The target is a BACON domain-containing protein from Sphingobacterium.

Target sequence: MKSQIMQILNRNKSFYLIVLLCAIFFSSCEKDQHVKPQVGTFDLVHEIPASIPAAGGSYALTIDATTNAFWIEAAAEANWVTISRKYGSAKVTQQVIVAKNNTSAERTATVLVKSTNGESVSLVFKQQK

Starting binder sequence: SRRERIARIMANPELRRSNLEVARHARRDRRAAAGLPEEEEEELSEEEEEELLEEVYDDVYPP

Co-folded model of the target and the binder:
Amino acid sequence: MKSQIMQILNRNKSFYLIVLLCAIFFSSCEKDQHVKPQVGTFDLVHEIPASIPAAGGSYALTIDATTNAFWIEAAAEANWVTISRKYGSAKVTQQVIVAKNNTSAERTATVLVKSTNGESVSLVFKQQK
Amino acid sequence: SRRERIARIMANPELRRSNLEVARHARRDRRAAAGLPEEEEEELSEEEEEELLEEVYDDVYPP
């Protein structure tokens, strides 16, 4: 039994089809909500303040180089920042020591944390006078 | 153990490559700190790679 109402309901299916098509477009644009490898790169977490007191301090640094390894490069001018674990594999947590600033000026040091996956992150230590 | 960790690293090509790259950096830095001349990177045999990991083990891996 095929009523005219059944053919007019074709209009309702077209409406749902339009809504569905809009969802597909958005899904295509950003598409991979369902499964993403999460730790594919390099995670760095630290407690280093944007401005370090002249007295210095001890600050936590965690480097998670999942399935990779890391090393830290610092210029000789950054000798007032002490990093005890300059190399590592997987996840390493340490305290970075900033020495007292005995100069009469603010000072800045930049340290590079590099991953064997080719990524690099800068840590900036800006210390008050 | 140290020996077991090195064996695991050497058995996995991705770990072998990444950990040896870091180990080469650590040895280079040790040599620079000792005032020794910079060495040219050379291909290492498997035995030499294990020796390199042993040499810098305490620099790279936690206790």

All structures and binding outcomes here are computed predictions, not measurements.

## Mutant 1

Consider L15E, L36E, D59E and Y61F, which together are predicted to bind worse than the starting design, our first incumbent.

In the incumbent, binder Asp59 on helix 3 and Tyr61 in the following loop hydrogen-bond through their backbones to target Arg85, and Asp59 rests against target Tyr87. Glu59 and Phe61 only graze the target, and binder Asp29 and Val60 also lose their packing on Tyr87. Side-chain changes can evidently disturb backbone bonds, perhaps by repositioning the chain. Binder positions 15 and 36 make little or no contact in either design.

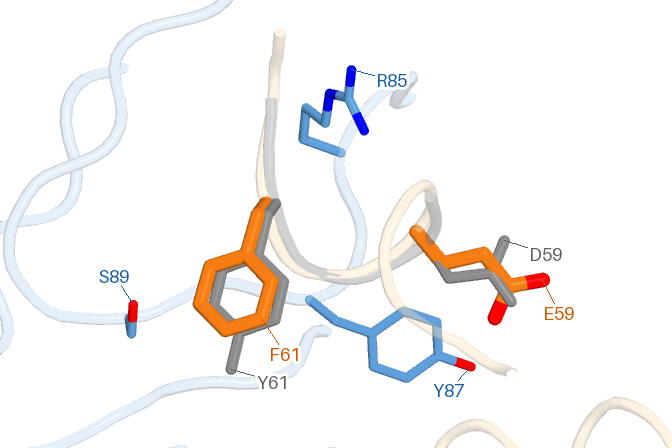
D59E and Y61F, overlaid in the new pose with old side chains gray and new ones orange, beside target Arg85, Tyr87 and Ser89 in blue. Here and below, any dashes link polar atoms that lie close in one sampled model; some don't hold up in repeat predictions, and the text doesn't count them.

## Mutant 2

The complex with the binder bearing N19R and V22L is predicted to be looser than with the incumbent.

Locally, helix 2 gains. Binder Asn19 only brushes target Ser89, whereas Arg19 packs against target Ala69 and Ser89 and hydrogen-bonds to the Thr67 backbone. Binder Val22 sits on target Ala69, Phe70 and Tyr87; Leu22 trades Phe70 for Trp71 and Gly88. However, binder Asp58 and Asp59 lose their backbone bonds to target Arg85, and binder Val60 leaves Tyr87. Extra bulk on helix 2 may come at the expense of helix 3.

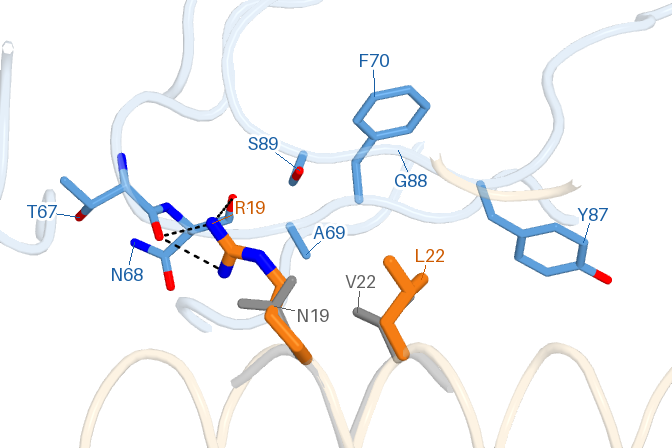
V22L and N19R, overlaid in the new pose near target Thr67, Ala69, Phe70, Tyr87 and Ser89.

## Mutant 3

V60F with P62D: a worse binder, by prediction.

Binder Val60 lies against target Tyr87 and Gly88, while binder Pro62 skims target Arg85. The mutant cannot be placed reliably, so its contacts are unknown. Phenylalanine may be too large here, and offering an acid near Arg85 does not rescue the pair.

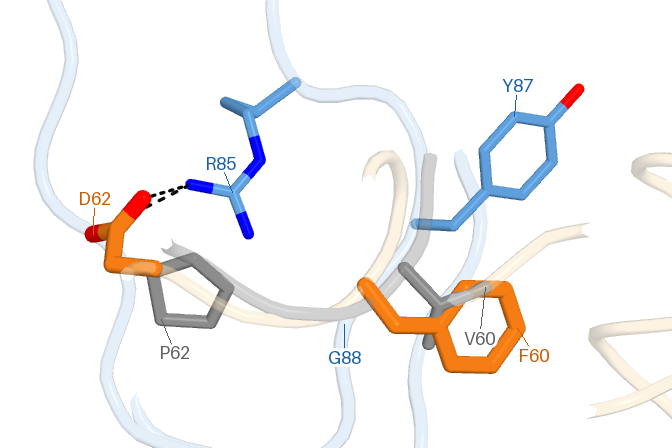
V60F and P62D beside target Arg85, Tyr87 and Gly88.

## Mutant 4

Predicted binding by the E21L, A26K, D29R, D59A mutant trails far behind the incumbent's.

Before substitution, binder Glu21 touches target Thr116, and binder Ala26, Asp29 and Asp59 gather around target Tyr87, with Asp29 hydrogen-bonding to it. No dependable pose emerges afterward. Long cationic side chains plausibly suit this tyrosine's surroundings poorly, but no single substitution can be blamed.

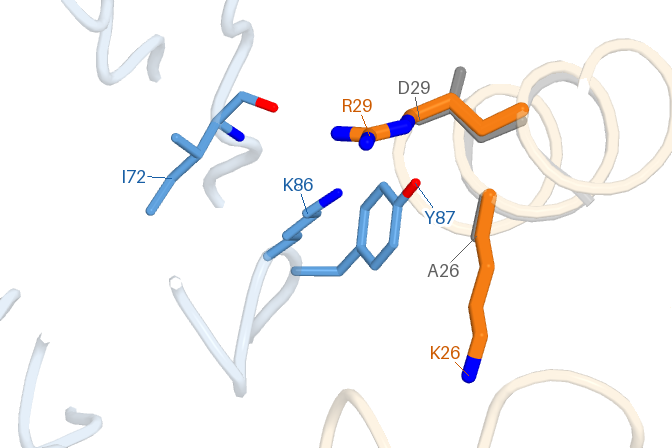
D29R and A26K, laid onto the incumbent's pose near target Ile72, Lys86 and Tyr87.

## Mutant 5

Given A26G, D29S, D59N and Y61F, the model expects greatly diminished binding.

Again the neighbors of target Tyr87 change, and the binder's placement is uncertain. Glycine removes the methyl group that meets the tyrosine and tends to destabilize helices, while serine may not reproduce the hydrogen bond of binder Asp29.

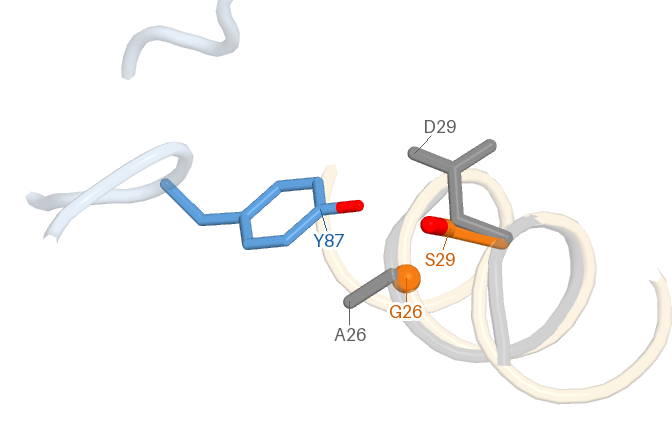
D29S and A26G, laid onto the incumbent's pose beside target Tyr87.

## Mutant 6

Consider V22F, H25E, A26I and L36G, a combination expected to worsen binding sharply.

In the incumbent, binder His25 leans on target Trp71. Glutamate replaces its ring with a negative charge, generally a poor partner for an aromatic face. Binder Phe22 and Ile26 may also crowd target Tyr87, though there is no trustworthy structure to confirm this.

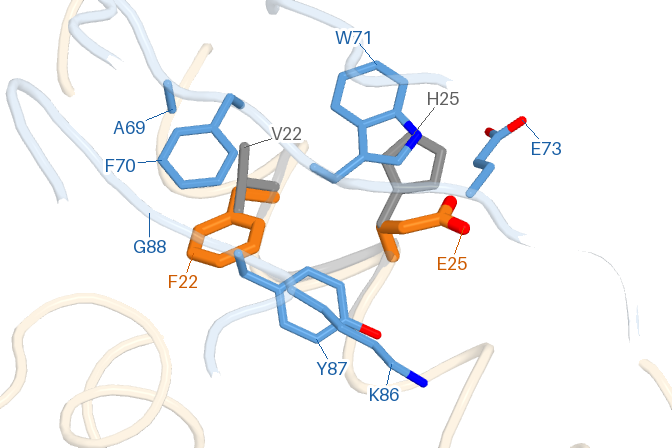
V22F and H25E on the incumbent's pose, near target Ala69, Phe70, Trp71, Glu73 and Tyr87.

## Mutant 7

With A26R and Y61D in the binder, the modeled complex is likely much looser than the incumbent's.

Arginine puts a long, charged chain where a methyl group meets target Tyr87. Aspartate replaces the aromatic loop residue whose backbone bonds to target Arg85. Either could be responsible, and the new contacts are unresolved.

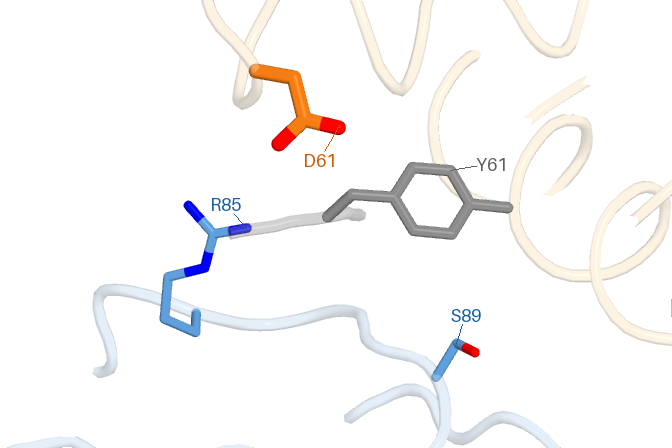
Y61D on the incumbent's pose, beside target Arg85 and Ser89.

## Mutant 8

V22Y, A26Y, D29Q and V60I: a far worse predicted binder.

Each substitution enlarges a binder residue that touches target Tyr87, and the model settles on no clear arrangement. Overfilling is a reasonable inference, although the individual effects cannot be separated.

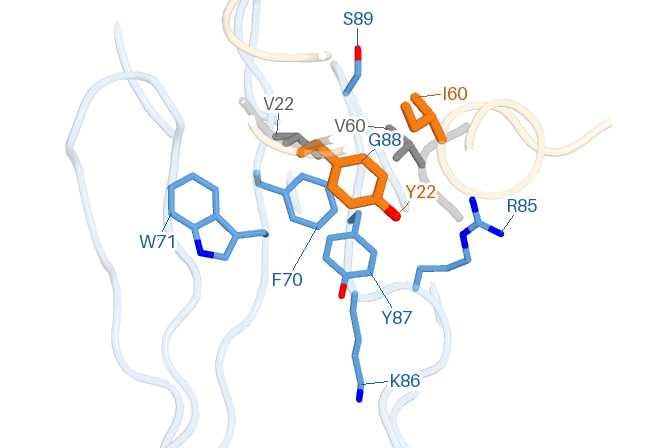
V22Y and V60I on the incumbent's pose, near target Phe70, Trp71, Arg85, Tyr87 and Gly88.

## Mutant 9

Computed binding by the V22S, D29S mutant falls far short of the incumbent's.

Here the side chains shrink, and again no reliable pose results. Binder Ser22 offers little nonpolar surface to target Ala69, Phe70 and Tyr87, while binder Ser29 lacks the carboxylate that suits a tyrosine hydroxyl. Making room seems insufficient if the matching chemistry is removed.

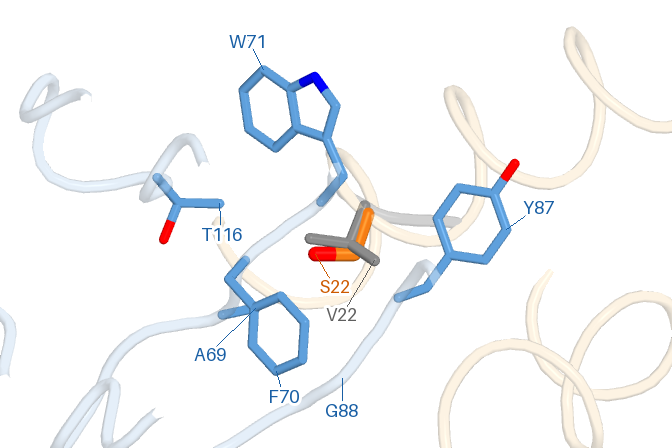
V22S on the incumbent's pose, near target Ala69, Phe70, Trp71 and Tyr87.

## Mutant 10

Given H25E, A26I, D59E and V60Y, binding is expected to be much weaker.

Target Trp71 loses its histidine partner, and binder positions 26, 59 and 60 all grow around target Tyr87. Lost ring packing and crowding could both contribute, but the mutant's geometry is too uncertain to tell.

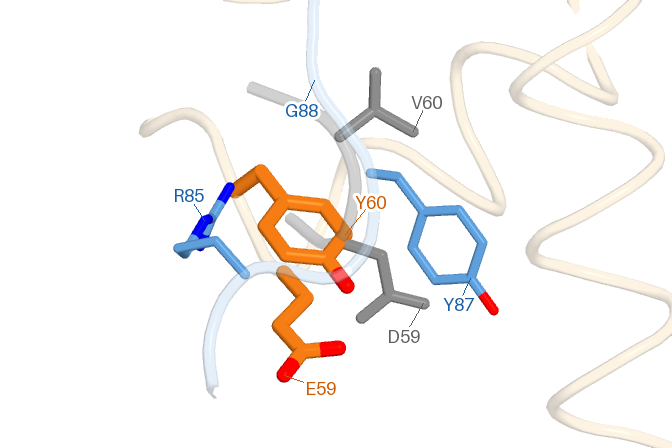
V60Y and D59E on the incumbent's pose, beside target Arg85, Tyr87 and Gly88.

## Mutant 11

Consider H25E, D59E, V60A and Y61F, which are predicted to weaken binding severely.

Binder Ala60 may be too short to cover target Tyr87 and Gly88 as valine does, though no firm pose shows this. H25E recurs in a large loss, but always accompanied, so the case against it is circumstantial.

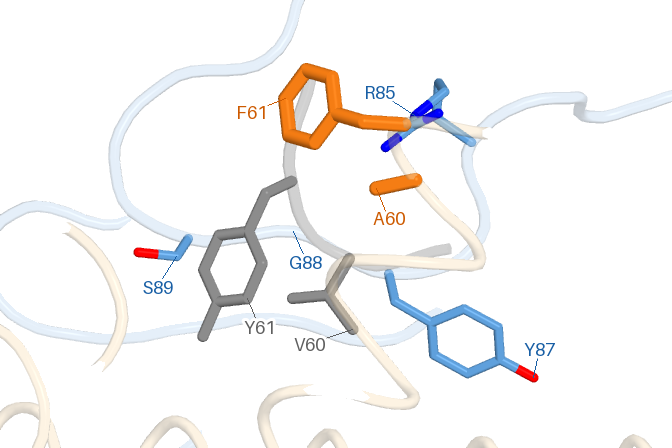
V60A and Y61F on the incumbent's pose, near target Arg85, Tyr87, Gly88 and Ser89.

## Mutant 12

The complex carrying binder substitutions L15K, D29S, D58E and D59L is predicted to be looser than the incumbent's.

These alter the binder aspartates that hydrogen-bond to target Tyr87 and Arg85, plus a leucine that grazes target Thr67. Disturbing those bonds may be costly. With the new contacts undetermined, nothing explains why the loss is milder than in the other D29S mutants.

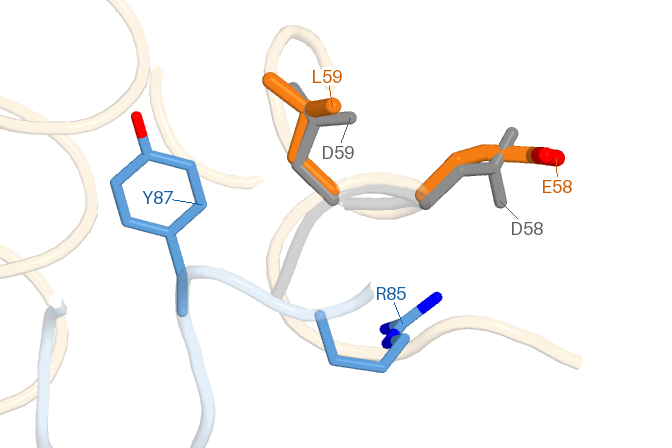
D59L and D58E on the incumbent's pose, beside target Arg85 and Tyr87.

## Mutant 13

V22N, H25I, D59W and V60N: a much poorer binder in the model, leaving the starting design as the incumbent.

Asparagines replace valines that pack around target Tyr87, and burying an amide without partners is generally costly. Binder Ile25 also changes the surface offered to target Trp71, and binder Trp59 adds considerable bulk. No convincing pose distinguishes these explanations.

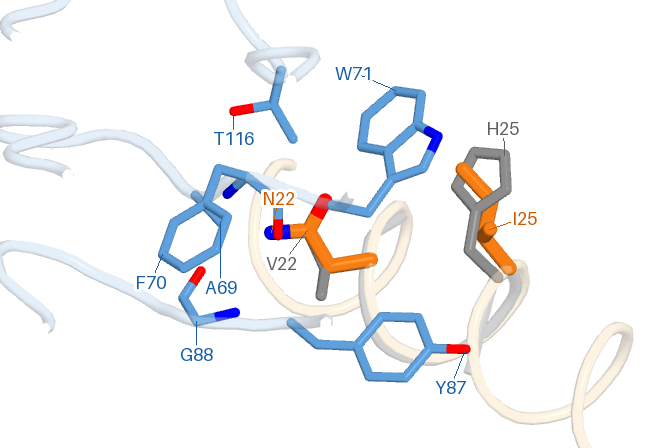
V22N and H25I on the incumbent's pose, near target Ala69, Phe70, Trp71 and Tyr87.

## Mutant 14

Predicted binding by the E49I, V60I mutant surpasses the incumbent's, and both substitutions are carried forward.

Binder Ile60 keeps valine's contacts with target Tyr87 and Gly88, retaining the branched, nonpolar shape with one more carbon. Binder position 49, also on helix 3, has no lasting contact before or after, while binder Leu15 now settles against target Thr67. A snugger fit at position 60 is plausible but not isolated; V60I also appears in mutant 8, where its companions may have overwhelmed any benefit.

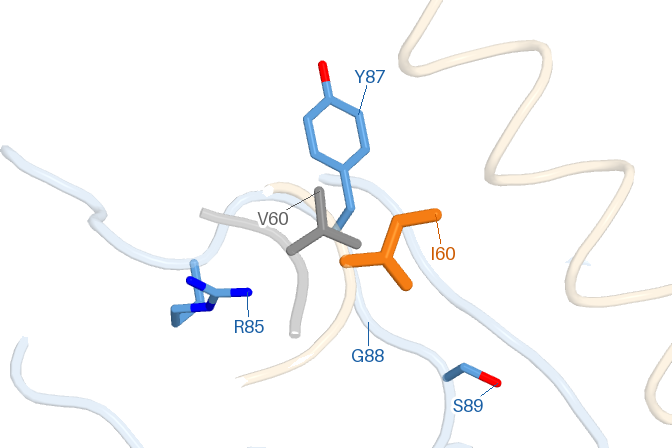
V60I beside target Arg85, Tyr87, Gly88 and Ser89.

## Mutant 15

Given E14Y, S18A, N19H and E21I, the model expects greatly improved binding over the new incumbent. All four are carried forward.

These helix 2 substitutions shift the pose. Binder Glu14 touches target Pro37, whereas Tyr14 lies against target Val35 and Gln38. Binder Ile21 keeps glutamate's contact with target Thr116 and adds Trp71. The unchanged binder Arg17 now packs against target Val35 and Pro37 and hydrogen-bonds to the Val35 backbone.

Other contacts disappear. Binder Ala18 retains target Thr116 but gives up serine's bond to the target Thr67 backbone and its packing on Asn68. Binder His19 merely brushes target Ser89, to which Asn19 hydrogen-bonds in mutant 14. Binder Leu15 and Asp29 stop packing on target Thr67 and Tyr87, respectively, and binder Asp58 loses its backbone bond to target Arg85. Nonpolar packing and engagement of the target's Val35 loop apparently outweigh these losses, with credit belonging to the set.

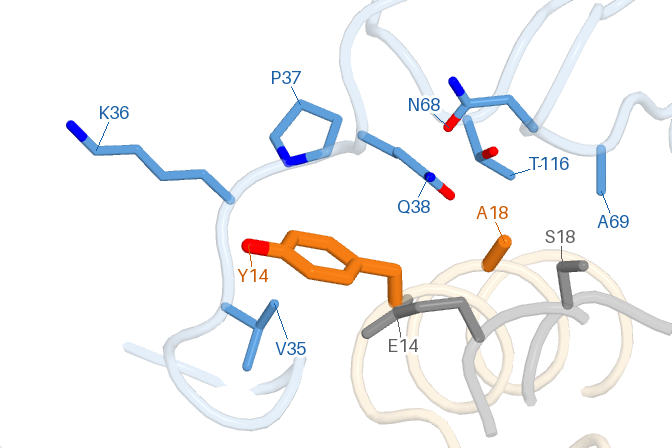
S18A and E14Y near target Val35, Pro37, Gln38, Asn68 and Thr116.

## Mutant 16

Consider I21V and D59V, which are predicted to bind far worse than the incumbent and are not kept.

Binder Val21 still touches target Trp71 and Thr116, and binder Val59 still meets target Tyr87. Binder Arg17 exchanges target Lys36 for Asp32, and binder Glu43 gains target His34. These contacts do not explain so large a loss. Valine might fill position 21 less well, or suit the helix poorly at 59.

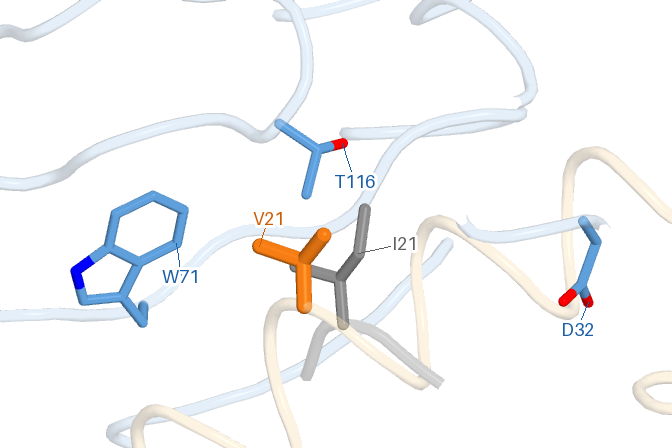
I21V with target Asp32, Trp71 and Thr116.

## What the target wants

The best design is mutant 15, which carries E14Y, S18A, N19H, E21I, E49I and V60I. Its interface is confidently modeled, and its predicted binding far exceeds that of the start.

Final binder sequence: SRRERIARIMANPYLRRAHLIVARHARRDRRAAAGLPEEEEEELSEEEIEELLEEVYDDIYPP

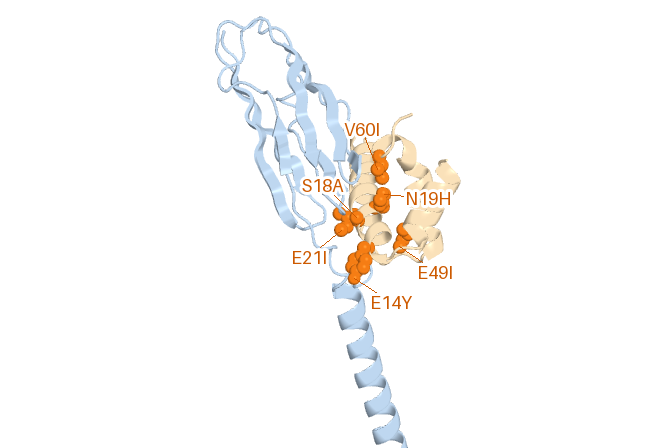
The final complex, with the target pale blue, the binder pale orange and side chains that differ from the start as orange spheres.

On binder helix 2, the predictions favor an aromatic Tyr14 against target Val35 and Gln38, and Arg17 bonding to the backbones of target Val35 and Thr116. Small Ala18 and branched Ile21 on the binder cover target Thr116, with Ile21 and the ring of binder His25 meeting target Trp71. Around target Tyr87, the binder's favored residues are a compact, nonpolar Val22, a small Ala26 and a hydrogen-bonding Asp29.

Toward the binder's C-terminus, they favor Asp59 against target Tyr87 and an aliphatic Ile60 that packs on target Gly88 and bonds through its backbone to target Arg85. Binder Tyr61 hydrogen-bonds to target Ser89, binder Pro62 rests on Arg85, and binder Leu44 and Ile49 engage target Gln33.

Because every mutant combines substitutions, cautions about single positions are inferences. The predictions disfavor larger or polar residues at binder position 22, aromatic, tiny or polar ones at 60, and replacement of His25, Ala26, Asp29, Asp59 or Tyr61. They favor preserving the close fit around target Tyr87 while adding nonpolar contact toward target Trp71 and the Val35 loop.